Designing a minibinder against a Bdellovibrio DOMON-like protein

The target was a DOMON-like domain-containing protein from Bdellovibrio.

Target sequence: MNLLQPFVRTPLTEQFKISSDLQRVSSEKIEITFQFSGPLHKIQWPDPLIIESRQDELWKTTCLEAFLGAGSEPKDSYIEINCSPNGNWNAYSFSSYREGMTPSAHITVRLKEKSIQDQNAVFKIELHSTQAIATACIGLTAVTEFTDGEKAYWALRHPKSTADFHDKNGWKT

Starting minibinder: QSLEDVEDDLIIPVIMFFGSLQIGAKKEAKKALKKFKKARKKFMKSPKFSKEEKKRVNERFGGNLEKLVEYMEKLLQ

The predicted pose of the binder on its target:
């Protein structure tokens, strides 16, 4: 498990710890776990859904994310996946740093397990692909929207003076 | 093959089918439906699972796997 760092340390973010890990199950299946500790009632959790669907702009609310690629250079292509705590999802391909964004027809994202308790939450996300997924370089990130409307941006590292999850200098190799 | 493994073989194609339709990827939706139909047939014919286990799985997919196939086929027309 890797501890995620908030972009800005505040009295609110200091009450939480968020960790994540990515495990390759096969060339076509990846499992990503997120674990939260702290006063979870202060996080705005989306309402449960009967049927989850692909949705754009999930990062505008509390959202779990991962970035996957074979290379760490700005010219290298990569995948971004998003998973809401309510199970809505999306997956995007990028041809280079923030360029060529298009929905992926090859990747699905499934919130397979979810547990939210008073002081602890666990989310287990499963990626399935019809093609091999490169994981030589990975970013693990989260957006938390708090009940007061503030947002925090959590990543393995924050290499810039702005929150930028697409910066591969913040990824793990 | 466990019951959880069979349920995964059924649910993954369903997610891919609807996710593919949402982005206009009709070829991928057709491939996903074909996989779902194959998984359904294999599951329902398997002697490894009881009548009650098969009923429980069908209920998780809205009561009847075959009706879900028919619905997905209709969406591709």
């Amino acid at each position: 498990m890797n501890l995620l760092q908030p972009f800005v340390r505040t009295p609110l973010t200091e009450q939480f710890k968020i960790s994540s890990d990515l495990q390759r199950v096969s060339s076509e299946k990846i499992e990503i776990t997120f674990q939260f500790s702290g006063p979870l009632h202060k996080i705005q959790w989306p309402d449960p859904l009967i049927i989850e669907s692909r949705q754009d702009e999930l990062w505008k609310t509390t959202c779990l994310e991962a970035f996957l690629g074979a290379g760490s250079e700005p010219k290298d292509s990569y995948i971004e996946i998003n998973c809401s705590p309510n199970g809505n999802w999306n997956a995007y391909s990028f041809s280079s740093y923030r360029e060529g964004m298009t929905p992926s027809a090859h990747i699905t994202v499934r919130l397979k397990e979810k547990s939210i308790q008073d002081q602890n939450a666990v989310f287990k996300i499963e990626l399935h692909s019809t093609q091999a997924i490169a994981t030589a370089c990975i970013g693990l990130t989260a957006v938390t929207e708090f009940t007061d409307g503030e947002k925090a941006y959590w990543a393995l590292r924050h290499p810039k003076s702005t929150a930028d999850f697409h910066d591969k200098n913040g990824w793990k190799t | 093959q466990s019951l959880e493994d069979v349920e995964d073989d059924l649910i993954i194609p369903v997610i891919m089918f609807f996710g593919s339709l949402q982005i206009g990827a009709k070829k991928e939706a057709k491939k996903a439906l074909k996989k779902f139909k194959k998984a359904r047939k294999k599951f329902m014919k398997s002697p490894k699972f009881s009548k009650e286990e098969k009923k429980r799985v069908n209920e998780r997919f809205g009561g009847n796997l075959e009706k879900l196939v028919e619905y997905m086929e209709k969406l591709l027309q």

Every structure and binding outcome described here came from computation, not from experiment.

Step 1. The mutations I11Q, I12S and I23E, all in the binder's first helix, were together predicted to weaken binding greatly. In the starting design, Ile11 lay against the target's Arg110, Ile12 against its His128, and Ile23 against its Arg54, Pro103 and Ala105. The variant could not be placed reliably on the target, so its contacts were unknown. Arginine has a long hydrocarbon stem and histidine a flat ring, and both can accommodate a nonpolar neighbor. Replacing three isoleucines with polar side chains probably gave up that packing, although no single mutation could be blamed. The starting design remained the incumbent, the best design so far.

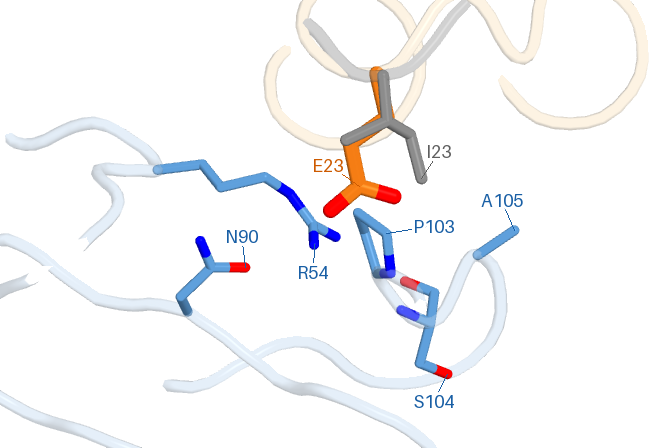
I23E, with the variant laid onto the earlier pose, showing the old side chain in gray, the new one in orange, and target residues including Arg54, Pro103 and Ala105 in blue. Here and below, any dashes link polar atoms that lie close in one sampled model; the text goes by what most predictions agree on, which may be fewer bonds.

Step 2. With S20N, also in helix 1, predicted affinity increased. The binder's Ser20 had only grazed Ala105, in a target loop, whereas Asn20 rested against that residue and formed a hydrogen bond to its backbone. Asparagine reaches farther than serine, and its amide suits the exposed backbone groups of a loop. That bond was the likely source of the gain, which came even though the binder's Met16 lost contact with the target's His106. This variant became the incumbent.

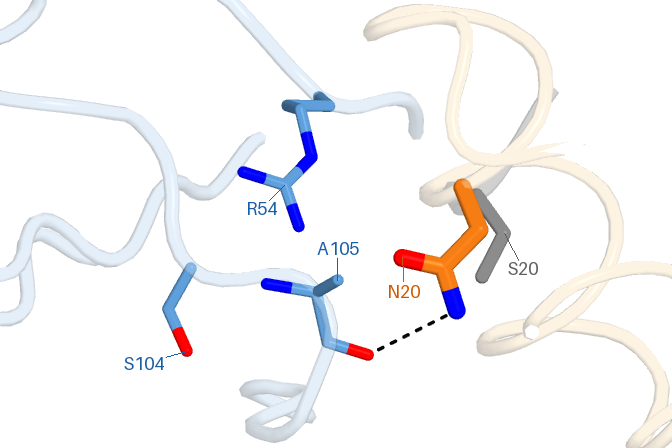
S20N beside the target's Arg54, Ser104 and Ala105.

Step 3. K45S, in helix 2, left predicted affinity about the same. Neither lysine nor serine made a lasting contact with the target from this position, so removing a long, positive side chain altered nothing evident at the interface. The incumbent kept Lys45.

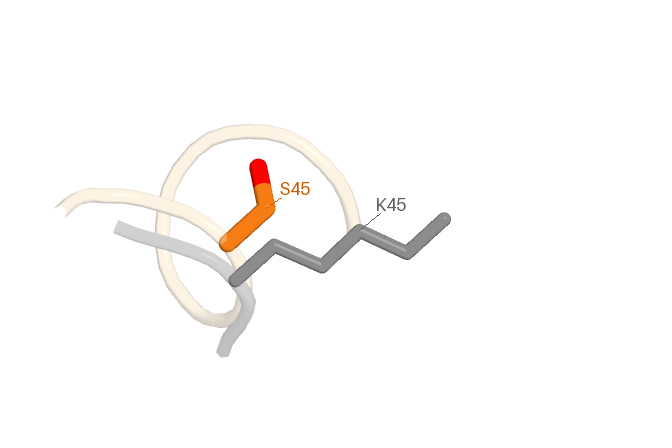
K45S, with no target residue near enough to be drawn.

Step 4. The combination of N20A, I23A and A25L was disfavored by the calculation. In helix 1, Ala20 lost the hydrogen bond and packing with the target's Ala105 and merely brushed Arg54. Ala23 still reached the target's Arg54 and Pro103, but no longer Ala105. In the binder's adjoining loop, Leu25 made fuller contact with Ala105 than Ala25 had. The added nonpolar contact apparently did not make up for shortening two interface side chains, though the three effects could not be separated. None was retained.

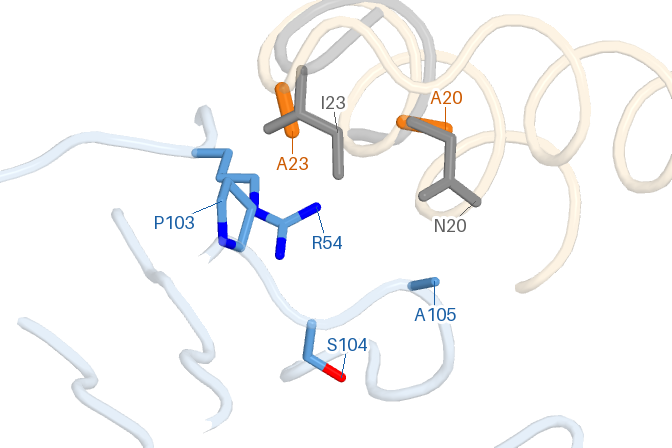
N20A and I23A opposite the target's Arg54, Pro103, Ser104 and Ala105.

Step 5. The calculation was essentially indifferent to E70K. This position in helix 4 had no persistent partner on the target before or after the mutation, which probably explained why even a charge reversal mattered so little. The incumbent was unchanged.

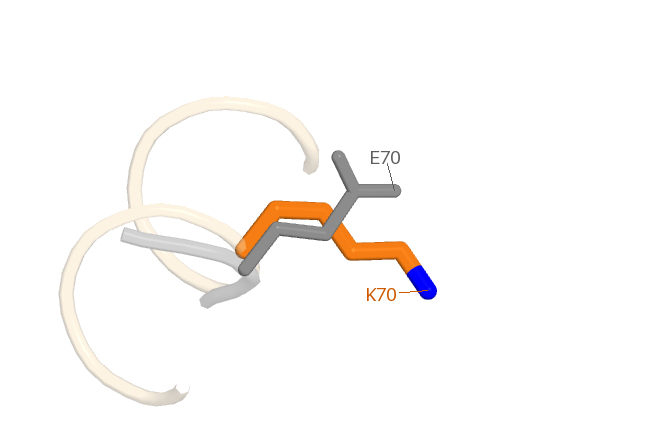
E70K, with no target residue close enough to show.

Step 6. K35Y, in helix 2, was predicted to strengthen binding. Lys35 had made only a glancing contact with the target's Thr130, and Tyr35 made no regular contact with the target at all. Elsewhere, the binder's Ile12 gained packing against the target's Arg110. The aromatic ring may have influenced how the binder's helices sat together, but its own contacts did not explain the gain. Tyr35 joined Asn20 in the new incumbent.

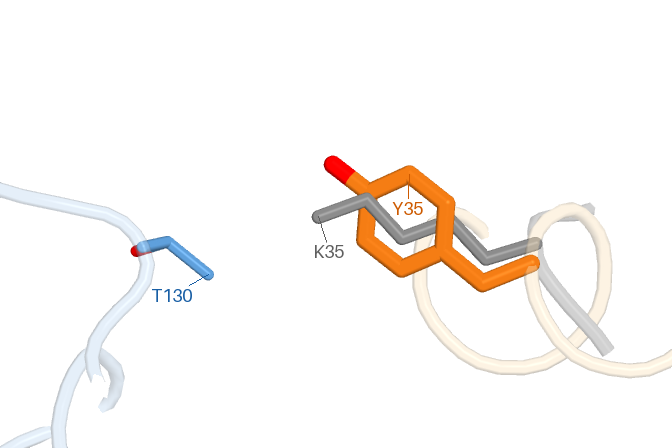
K35Y and the target's Thr130.

Step 7. E28I, in the same helix, was predicted to destabilize the complex severely. The binder's Glu28 had rested against the target's Ala105, and with isoleucine there the model found no dependable binding arrangement. A nonpolar residue might seem a natural partner for alanine, but isoleucine branches close to the backbone and lacks glutamate's flexibility and charged tip. Either shape or polarity could have mattered, and the one known contact did not account for so large a loss. Glu28 stayed.

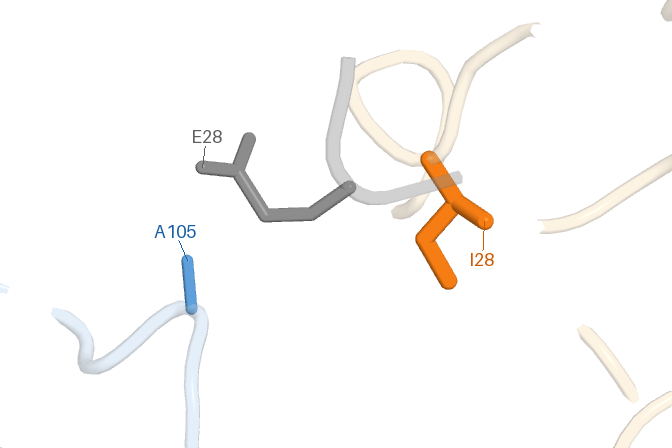
E28I near the target's Ala105, with the variant superimposed on the earlier pose.

Step 8. A variant carrying E4Q, D8N and I23L, all in helix 1, was predicted to bind much more weakly. The binder's Asp8 had formed salt bridges with Arg110 and Lys112, on a target strand, while also lying near the target's negative Glu126. Asn8 escaped that like-charge pairing but kept only a hydrogen bond to Arg110. Gln4 lost the faint contact that Glu4 had made with Lys112, while Leu23 touched the same three target residues as Ile23. Neutralizing two acids beside a positive patch was therefore the most plausible cause, although an effect of leucine's different shape could not be excluded. The incumbent stood.

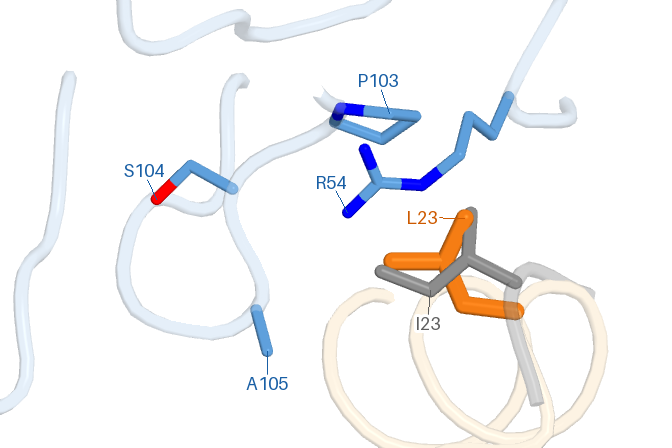
I23L against the target's Arg54, Pro103, Ser104 and Ala105.

Step 9. N58A, in helix 3, made no appreciable difference to predicted binding. Neither side chain engaged the target. The binder's Arg60 came close to the target's Arg110 in this model, a potentially repulsive pairing that brought no evident net penalty. The mutation was not adopted.

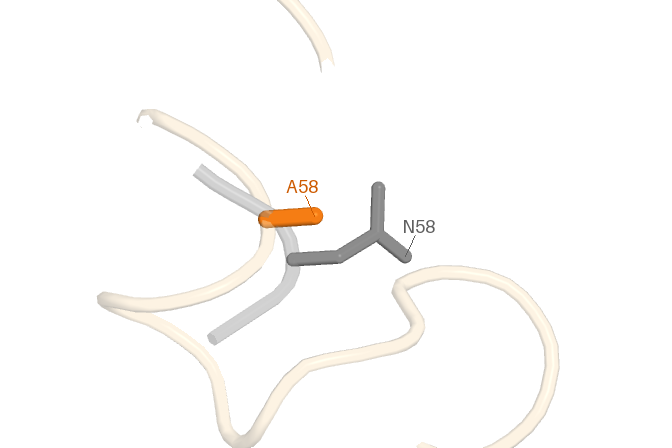
N58A, with no target residue within drawing range.

Step 10. Predicted affinity held steady with S2T. The residue lay in the loop at the binder's amino terminus, and threonine's extra methyl group found no lasting partner on the target, just as serine had found none. Ser2 was kept.

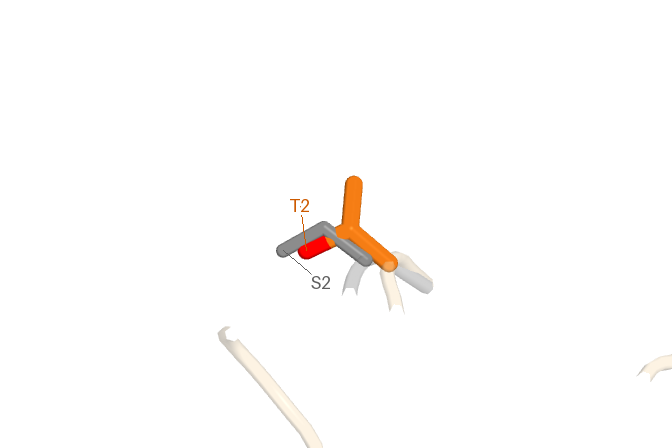
S2T, with no target residue nearby to draw.

Step 11. P13L, M16R and F18N, all in helix 1, were jointly favored by the calculation. In the incumbent, Met16 by this point lay against only the target's Thr130, whereas Arg16 reached both Thr108 and Thr130. Arginine can lay its long stem along a surface while leaving its charge in water, which may suit these partly polar threonines. The binder's Ile12 also gained contact with Thr108, while its Arg60 moved near the target's Arg110.

Positions 13 and 18 had no consistent target contact before or after. Leucine fits the middle of a helix better than proline, which lacks a backbone hydrogen bond donor, so P13L may have steadied the binding helix. F18N exchanged an aromatic ring for a small polar group, with no clear role. No mutation could be credited alone, and all three passed into the new incumbent.

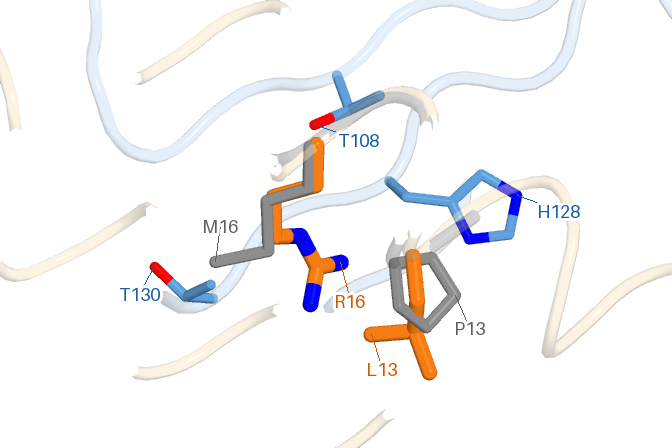
M16R and P13L, with the target's Thr108, His128 and Thr130.

Step 12. Together, D9E, K31E and N58A were predicted neither to strengthen nor to weaken binding appreciably. They lengthened an acid in helix 1, reversed a charge in helix 2 and trimmed an amide in helix 3, but none of these positions engaged the target in either design. Position 9 directly followed the salt-bridging Asp8, a reminder that neighbors in a helix point in different directions. The incumbent was retained.

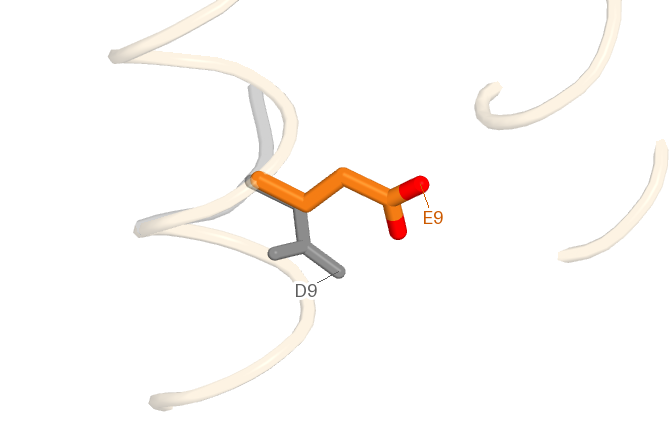
D9E, with no target residue close enough to appear.

Step 13. With E4D, near the start of helix 1, predicted affinity decreased sharply. The binder's Glu4 had only skimmed the target's Lys112, and the aspartate variant yielded no trustworthy model of the complex. The mutation preserved the charge but shortened the side chain by one carbon. Reach toward Lys112, or glutamate's greater tendency to form a helix, may have mattered, but such a marginal contact did not explain the size of the effect. The result also suggested that E4Q could have contributed to the loss in step 8. Glu4 remained.

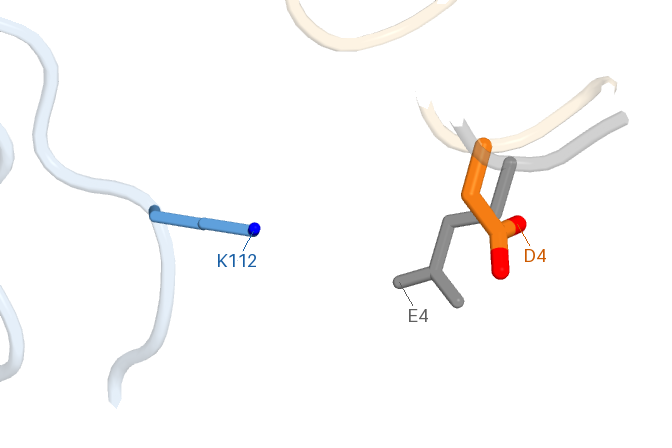
E4D near the target's Lys112, with the variant overlaid on the earlier pose.

Step 14. Y71K was predicted to bind about as tightly as the incumbent. An aromatic ring in helix 4 gave way to a flexible, positive side chain, and neither made sustained contact with the target. Tyr71 was left in place.

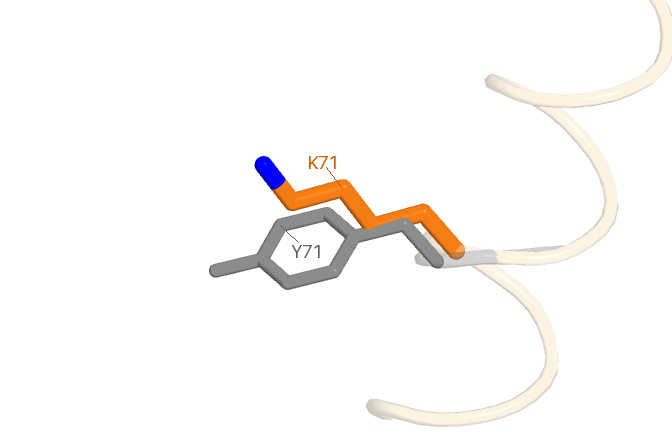
Y71K, with no target residue near enough to include.

Step 15. S2T, now made on the incumbent from step 11, again had no clear effect on predicted binding. Both side chains at this terminal loop position still lacked a target partner, and the mutation was set aside.

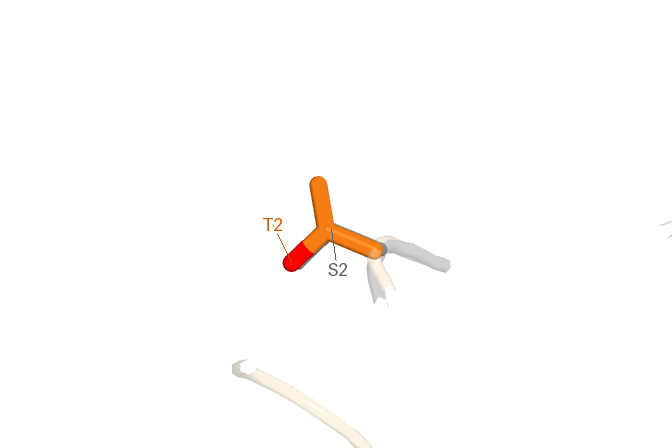
S2T, with no target residue in range of the close-up.

Step 16. S46N, V69A and Y71K together left the predicted stability of the complex essentially unchanged. Position 46 lay in a binder loop and the other two in helix 4, all without regular target contacts before or after. Removing nonpolar bulk can affect a small protein's own fold, but no net consequence for binding was computed here. None was carried forward.

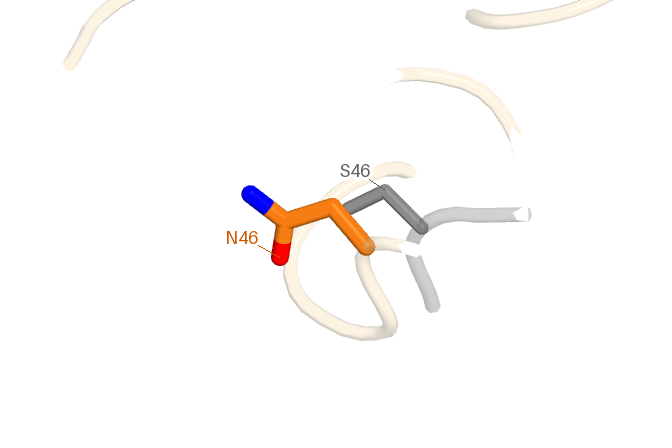
S46N, with no target residue close enough to be drawn.

Step 17. The calculation neither favored nor disfavored K51E. This charge reversal in helix 3 involved no lasting target contact in either form, so the new acid had no evident salt bridge to offer. The incumbent held.

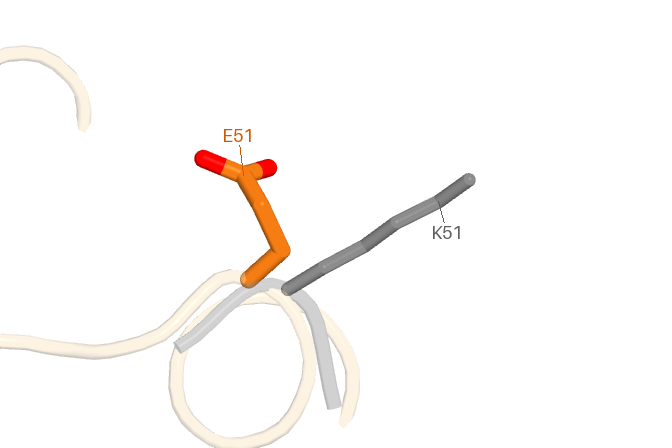
K51E, with no target residue near enough to show.

Step 18. I11W, I23A and R60I were together predicted to weaken binding greatly. In helix 1, Trp11 only grazed the target's Arg110, against which Ile11 had fitted closely, so the larger side chain gave less contact. Ala23 kept the target's Arg54 but lost Pro103 and Ala105. In helix 3, Ile60 removed the like-charge pairing with Arg110 and made no contact of its own. Any electrostatic relief was probably outweighed by poorer packing at positions 11 and 23, though their shares were unresolved. The variant was discarded.

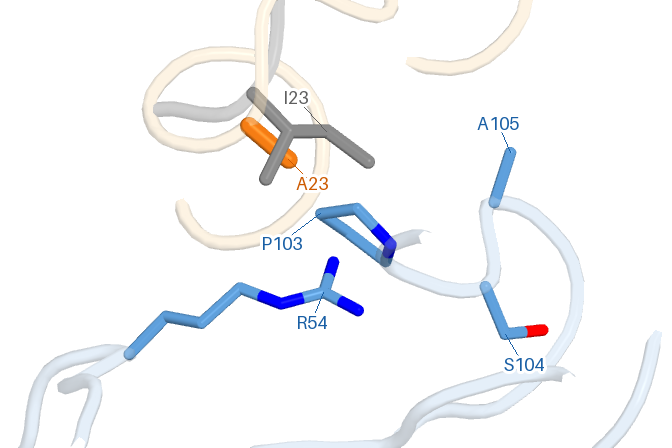
I23A facing the target's Arg54, Pro103, Ser104 and Ala105.

The best design overall was the incumbent from step 11, carrying P13L, M16R, F18N, S20N and K35Y. It was predicted to bind far more tightly than the starting design, and its interface was modelled with confidence.

Final minibinder: QSLEDVEDDLIILVIRFNGNLQIGAKKEAKKALKYFKKARKKFMKSPKFSKEEKKRVNERFGGNLEKLVEYMEKLLQ

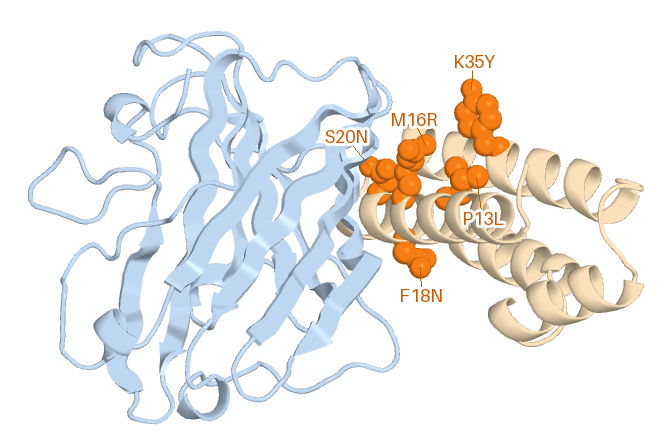
The whole final complex, with the target in pale blue, the binder in pale orange, and side chains that differ from the start as orange spheres.

Against this target, the predictions favored an interface carried mainly by helix 1. At one end, they favored acids facing the target's positive patch, with Asp8 bridging Arg110 and Lys112, and Glu4 near Lys112. In the middle, medium-sized nonpolar side chains, Ile11, Ile12 and Ile15, covered the target's strand residues Trp89, Thr108, Arg110 and His128, and the long Arg16 spanned Thr108 and Thr130. At the other end, the binder hydrogen bonded to target loops, through Asn20 to the backbone of Ala105 and through Gln22 and the backbone of Gly19 to Arg54. Ile23 filled the space beside the target's Arg54, Pro103 and Ala105, and Glu28 from helix 2 also met Ala105. Tyr35 was favored without a direct contact, while the binder's Ile15, Gly19 and Gln22 were never varied.

The predictions argued against shortening Glu4 or replacing Glu28 with isoleucine, each tested alone. They also disfavored combinations that neutralized the acids at positions 4 and 8, made the interface isoleucines polar, shrank positions 20 and 23 to alanine, or put tryptophan at position 11. Mutations confined to positions without target contacts, including charge reversals, left predicted binding about where it was.